Mutations in a nanobody directed at a Parabacteroides RelE/ParE family toxin

The nanobody covered a surface of strands and loops where hydrophobic side chains lay beside acidic ones. Its target was a RelE/ParE family toxin of a type II toxin-antitoxin system from Parabacteroides, possibly a single domain of that protein. All structures, and every verdict on whether binding rose, fell or held steady, came from computation rather than experiment.

Target sequence: MTYTVIWLEKAKTAFEQQKNWYLNTMGRHAAKKFTDAILKDADRLAKSPHLGQIEPILEDLPERYRSLVCGKHFKLVYFIEETTIYIVAIRDCRQSPGKLREII

Starting nanobody: QVKLQESGGGLVQPGESLTLSCAVSVRHFFLWTLGWYRQAPGKQREMVASIDKGGKTTYLDSVKGRFTVSRDNTKNTVKLQMNSLKPEDTAIYYCNAKRLTPKPELDYWGQGTQVTVSS

Residues were numbered sequentially along each chain, without an antibody numbering scheme. In the starting CDR1, H28, F30 and L31 together covered target L8, Y86 and F79. H28 also touched target E63 and hydrogen-bonded to Y65, while R27 lay against target L61 and formed a salt bridge with E63. K53 in CDR2 paired with target E81 and E82. In CDR3, R99 paired with target E63 and E81, and T101 hydrogen-bonded to E81. Each mutant was compared with its parent, the best design up to that point.

1. H28F in CDR1 was predicted to boost binding. The histidine's hydrogen bond to target Y65 disappeared, but phenylalanine kept the packing against E63 and F79 and extended it to L8, suggesting that a nonpolar ring suited this patch better. Binder R27 left target L61 and took over the bond to Y65, while binder P102 and K103 picked up target R64 and the E59 backbone, respectively. This mutant became the parent.

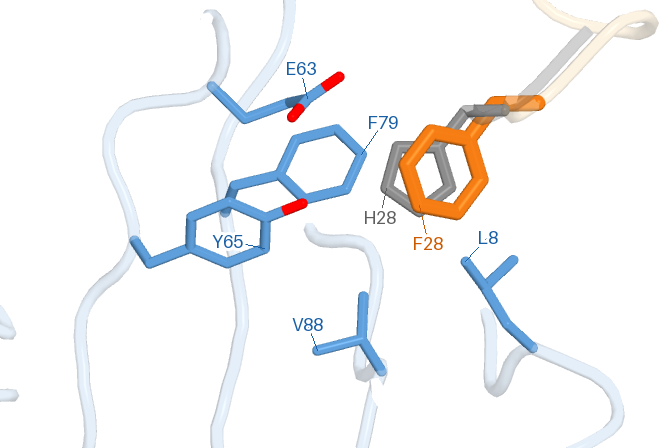
H28F with target L8, E63, Y65, F79 and V88; in the close-ups, the old side chain is gray, the new one orange and target residues blue. Only one of the repeated predictions is pictured each time, with dashes for its possible hydrogen bonds; a bond that most other predictions lack is treated as absent in the text.

2. G54E in CDR2 left predicted binding about the same. The glycine had no stable contact, and the glutamate brought its negative charge near target E82 at no evident cost. The parent was kept.

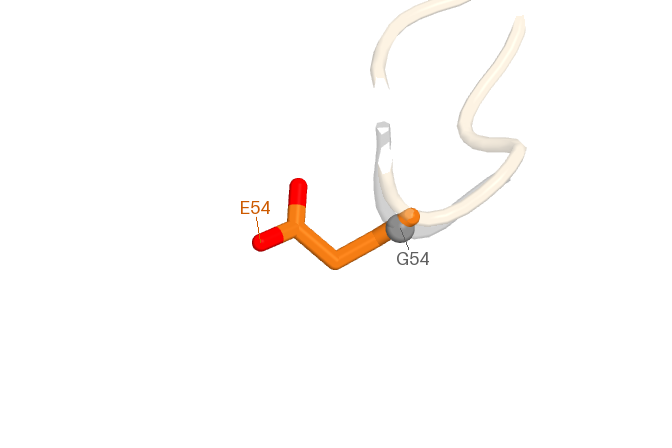
G54E, with no target residue near enough to be drawn.

3. K103T in CDR3 was about as likely to bind as the parent, by the model. Lysine had hydrogen-bonded to the backbone of target E59 and L61 and rested on P62 and R64, whereas the shorter threonine only grazed the latter pair. New packing of binder R99 on target E81 may have compensated. The mutation was not retained.

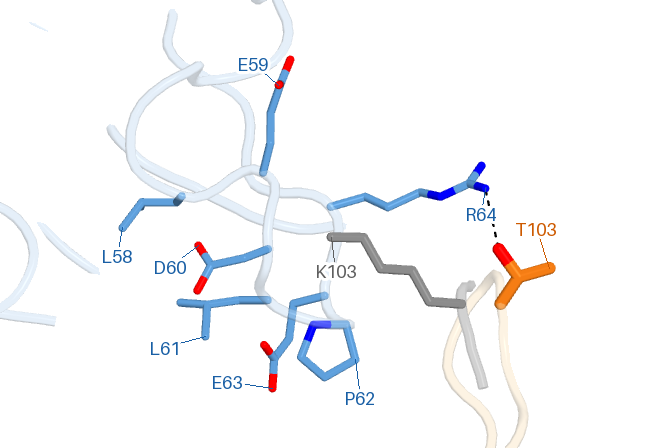
K103T beside the target loop from L58 to R64.

4. R27K and F28D in CDR1, with L100N in CDR3, were predicted to diminish binding sharply. In the parent, R27 bonded to target Y65, F28 covered L8, E63 and F79, and L100 only brushed E81. The mutant could not be placed reliably. An aspartate among hydrophobic residues and next to target E63 was a plausible cause, though its effect was not isolated. All three were dropped.

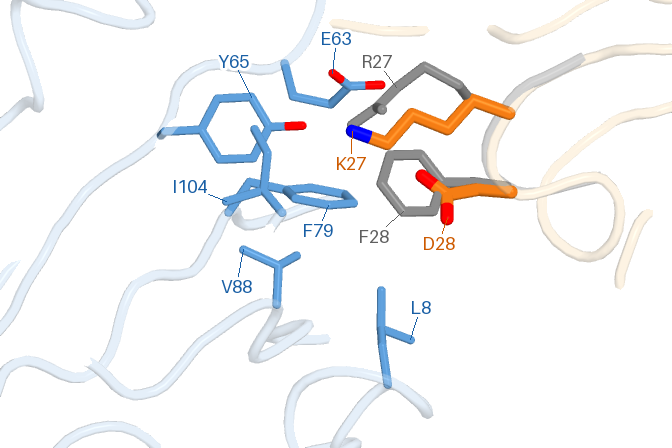
F28D and R27K, with the mutant laid onto the parent's pose, near target L8, E63, Y65, F79, V88 and I104.

5. With R99Y in CDR3, the nanobody was far less likely to bind, by the model, and the mutation was rejected. Arginine had packed on target E63 and formed salt bridges with both E63 and E81. The mutant's position on the target was uncertain, but a neutral tyrosine presumably could not replace a positive charge between these carboxylates.

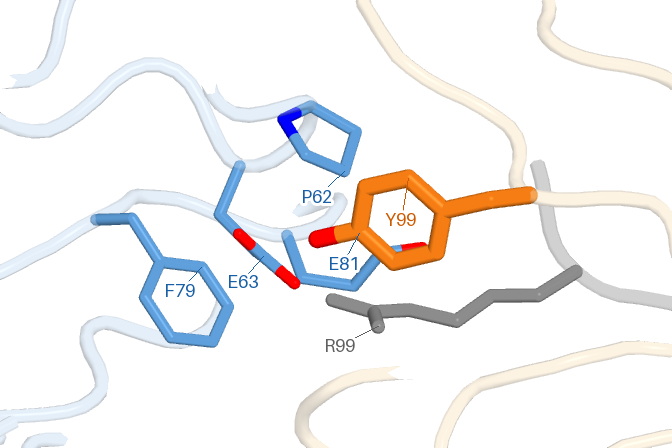
R99Y with target P62, E63, F79 and E81.

6. K56T in CDR2 made little difference to predicted binding. Neither side chain touched the target consistently, so this lysine's charge appeared dispensable. The parent stayed in place.

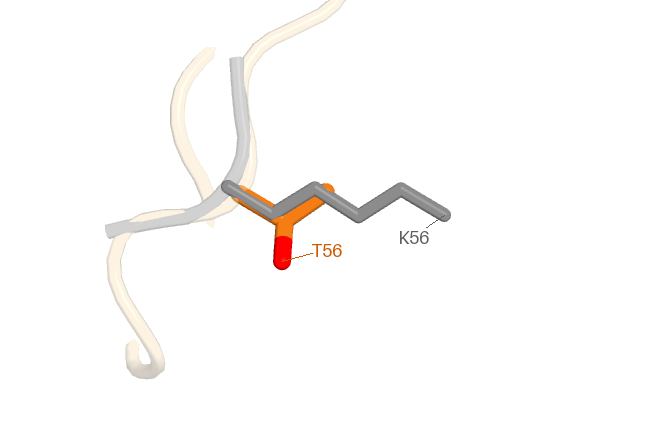
K56T, with no target residue within drawing range.

7. F28M in CDR1 was predicted to diminish binding. The ring had rested on target L8, E63 and F79, and no dependable pose emerged with methionine. Hydrophobicity alone therefore seemed insufficient, and the flat, rigid shape of phenylalanine may have mattered too. F28 was kept.

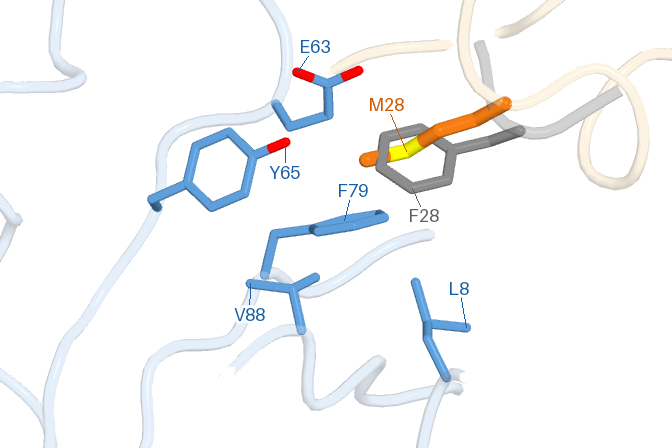
F28M facing target L8, E63, Y65, F79 and V88.

8. R27Y in CDR1 made the nanobody less likely to bind, by the model. Arginine had hydrogen-bonded to target Y65, while the tyrosine mutant had no well-defined placement. The long, flexible, positive side chain may have fitted this acidic surface better than a neutral ring, and it was retained.

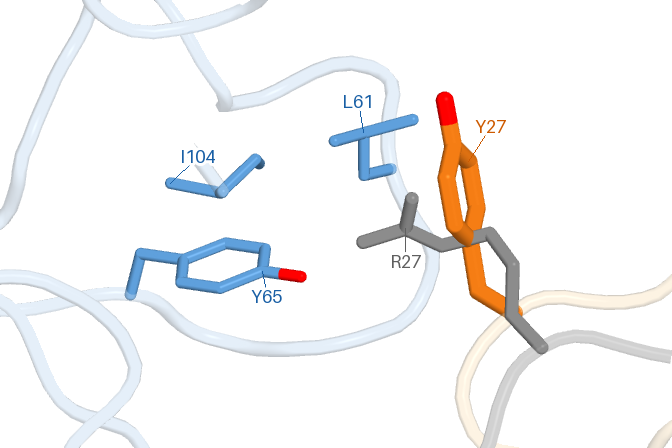
R27Y near target L61, Y65 and I104.

9. The combination of R27M in CDR1 with R99K and P102E in CDR3 was predicted to diminish binding greatly. It replaced the binder's partners for target Y65 (R27), E63 and E81 (R99), and R64 (P102), and left the pose uncertain. Lysine preserves charge but lacks arginine's broad hydrogen-bonding group, and methionine offers neither. The loss could not be assigned to any one mutation, and none was kept.

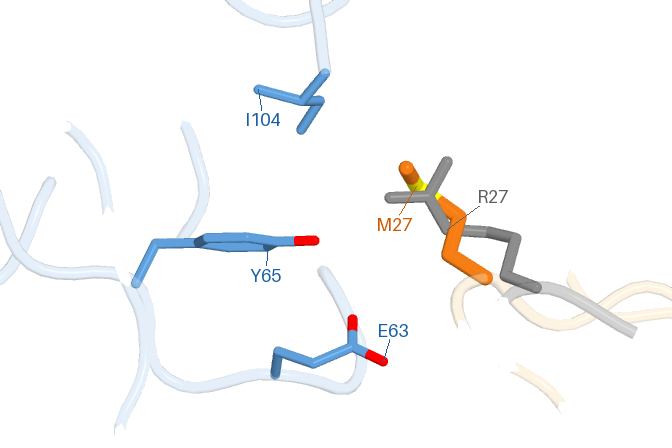
R27M with target E63, Y65 and I104.

10. For L100I in CDR3, predicted binding was essentially unchanged. Both isomers made only glancing contact with target E81, consistent with a peripheral position. Leucine remained.

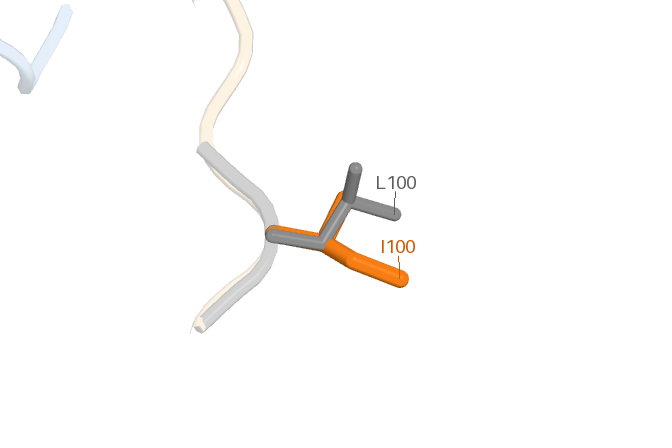
L100I, with no target residue close enough to show.

11. P102E in CDR3, this time alone, was predicted to preserve binding. Glutamate lay against target R64 as proline had, without forming a salt bridge. Binder R99 gained packing on target E81, and binder F30 lost it on Y86. This tolerance pointed to the arginine replacements as the likelier problem in mutant 9. The parent was unchanged.

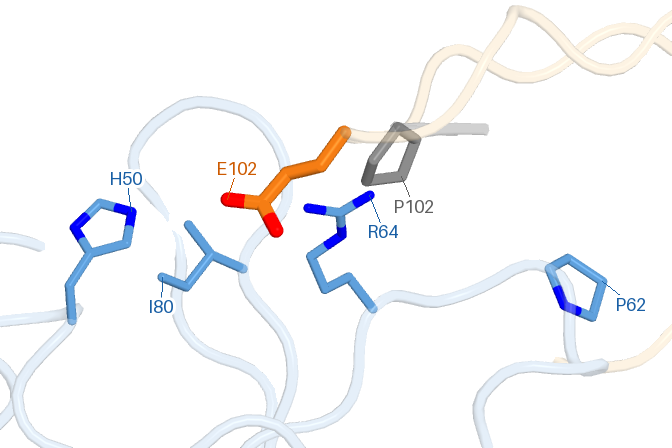
P102E among target H50, P62, R64 and I80.

12. The W32Y mutant, altered in CDR1, was more likely to bind, by the model. Neither aromatic residue held a lasting contact with the target, and binder R27 lost its hydrogen bond to target Y65, so the contacts did not explain the gain. An indirect effect on loop shape was possible. This mutant, carrying F28 and Y32, became the parent.

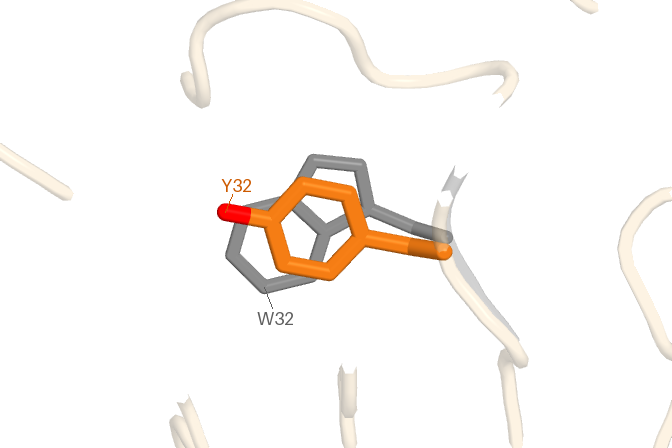
W32Y, with no target residue near enough to appear.

13. F28H in CDR1, together with L100R and P102A in CDR3, was predicted to diminish binding. Histidine recovered the hydrogen bond to target Y65 but gave up L8. R100 only skimmed target E81 and E82, and A102 still packed on R64. Binder R27 lost the packing and backbone hydrogen bond it had made with target I104 in this parent, and binder K103 lost its bond to the E59 backbone. The set was discarded.

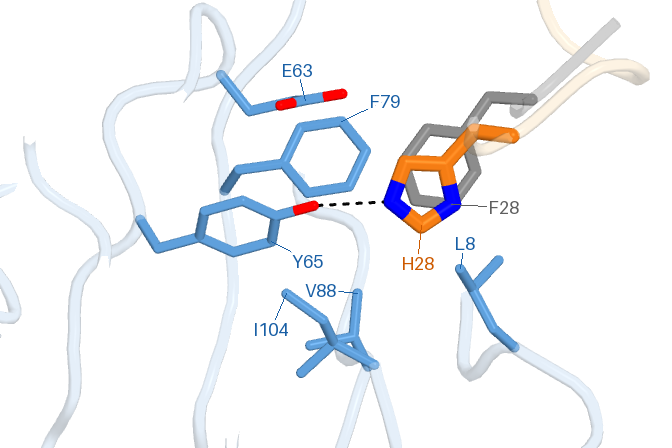
F28H with target L8, E63, Y65, F79, V88 and I104.

14. F28H by itself left the nanobody much less likely to bind, by the model. Again position 28 traded target L8 for a bond to Y65, and binder R27 and K103 lost their bonds to the backbone of target I104 and E59. Nonpolar coverage appeared more valuable than the histidine's hydrogen bond, and the CDR3 mutations in mutant 13 may have softened the loss. Phenylalanine stayed.

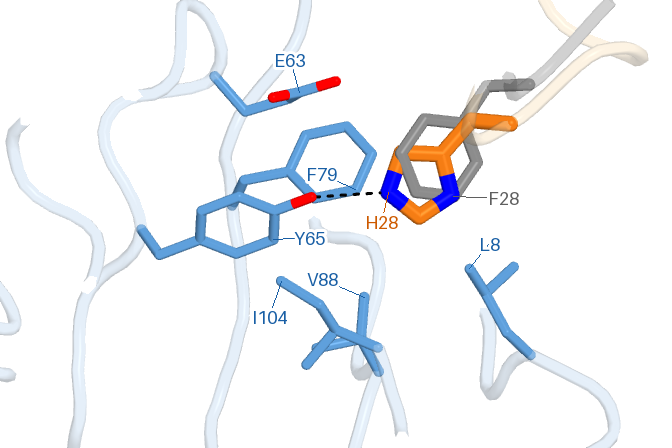
F28H as a single mutation, with target L8, E63, Y65, F79, V88 and I104.

15. R27K and F28S in CDR1, plus L106M in CDR3, were predicted to diminish binding severely. The original residues had engaged target I104 (R27), L8, E63 and F79 (F28), and P62 (L106); the mutant yielded no trustworthy pose. A small, polar serine probably left the hydrophobic patch uncovered, in line with the other replacements of F28, although the accompanying mutations could have contributed. None was carried forward.

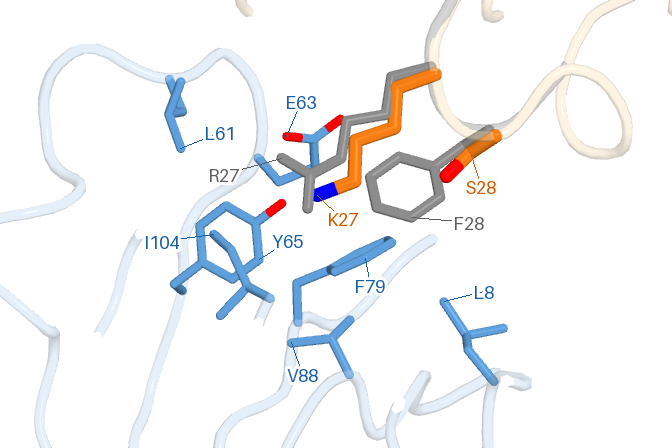
F28S and R27K, with the mutant superimposed on the parent's pose, near target L8, L61, E63, Y65, F79, V88 and I104.

16. By the model, F30G in CDR1 was far less likely to bind. Phenylalanine had packed against target L8 and Y86, and without it the complex could not be modelled with confidence. Glycine removed that nonpolar surface and may also have loosened the loop. F30 was retained.

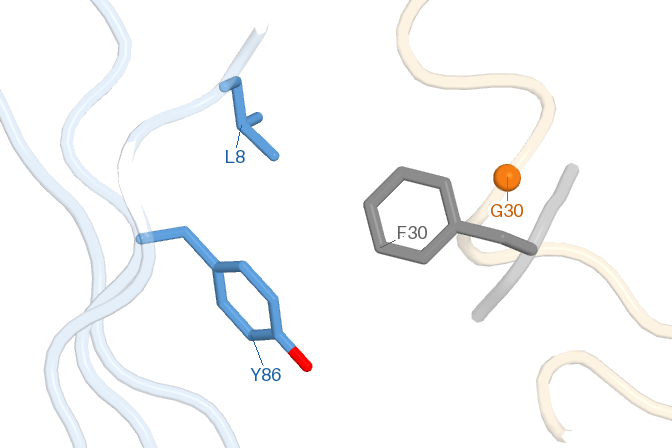
F30G beside target L8 and Y86.

17. G54E in CDR2, with P102A and P104A in CDR3, was predicted to boost binding substantially. Binder positions 54 and 104 had no regular contact before or after, and A102 only lightly touched target R64 and I80, where proline had packed on R64. The gains lay elsewhere: binder F28 reached target V88, and binder K103 added a salt bridge with target E59 and packing on E63. Removing the prolines may have let CDR3 settle more closely. G54E alone had been neutral in an earlier parent, but the individual contributions here were unresolved. All three entered the new parent.

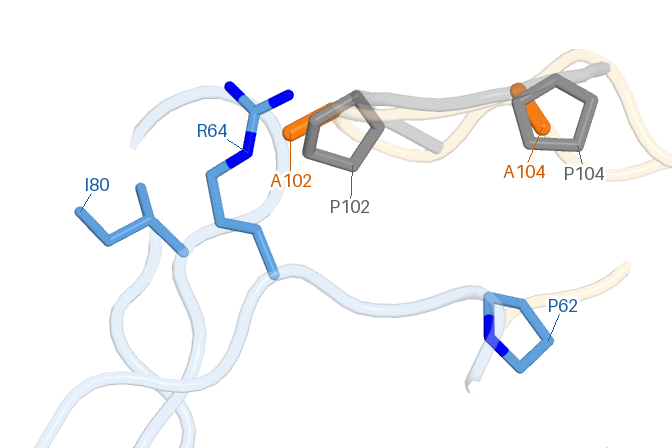
P102A and P104A with target P62, R64 and I80.

18. K53N in CDR2 was predicted to diminish binding. Lysine had formed a salt bridge with target E82, whereas the shorter, neutral asparagine found no stable partner. The charge pair thus appeared useful, and K53 was kept.

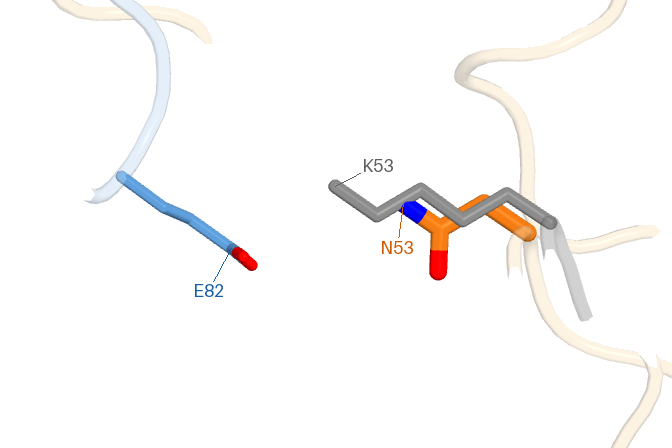
K53N near target E82.

19. Y32W in CDR1, with A102S and A104P in CDR3, gave a mutant much less likely to bind, by the model. Binder positions 32 and 104 still lacked sustained contact, while S102 made a backbone hydrogen bond with target E81 in place of alanine's light touch on R64 and I80. Binder T101 switched from the target P62 backbone to E81, and binder R99 lost its packing on E81. Binder F28 gained target Y65, but R27 lost its bond to the target I104 backbone. The shifts suggested a less favorable CDR3 arrangement, without singling out a mutation. The parent was retained.

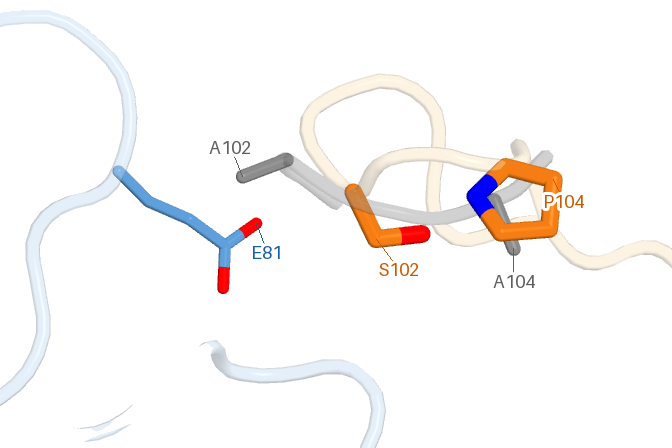
A102S and A104P near target E81, with the parent laid onto the mutant's pose.

The best design overall was mutant 17, carrying H28F, W32Y, G54E, P102A and P104A. It had a confidently modelled interface and was predicted to be far more likely to bind than the starting nanobody.

Final nanobody: QVKLQESGGGLVQPGESLTLSCAVSVRFFFLYTLGWYRQAPGKQREMVASIDKEGKTTYLDSVKGRFTVSRDNTKNTVKLQMNSLKPEDTAIYYCNAKRLTAKAELDYWGQGTQVTVSS

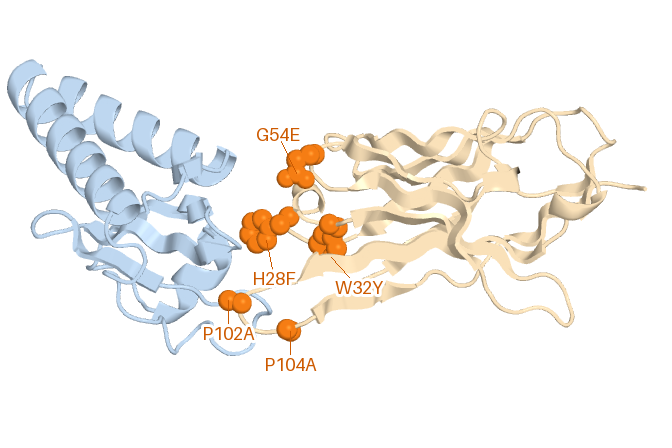
The final complex, with the target pale blue, the nanobody pale orange and side chains that differ from the start as orange spheres.

For this target, the predictions favored hydrophobic cover of L8, F79, Y86 and V88, supplied by binder F28, F30 and L31, the last never varied. They favored positive side chains at the surrounding glutamates, with binder R99 between target E63 and E81 and binder K53 at E82, and also arginine at binder position 27, beside target I104. Binder T101, K103 and L106 lined the target loop around P62, although K103 was replaceable in an earlier parent. Away from direct contact, tyrosine was preferred to tryptophan at binder position 32, and alanines at 102 and 104 were favored as a set with E54. The predictions argued against polar, small or flexible replacements for binder F28, glycine at 30, and neutral residues at 27, 53 or 99.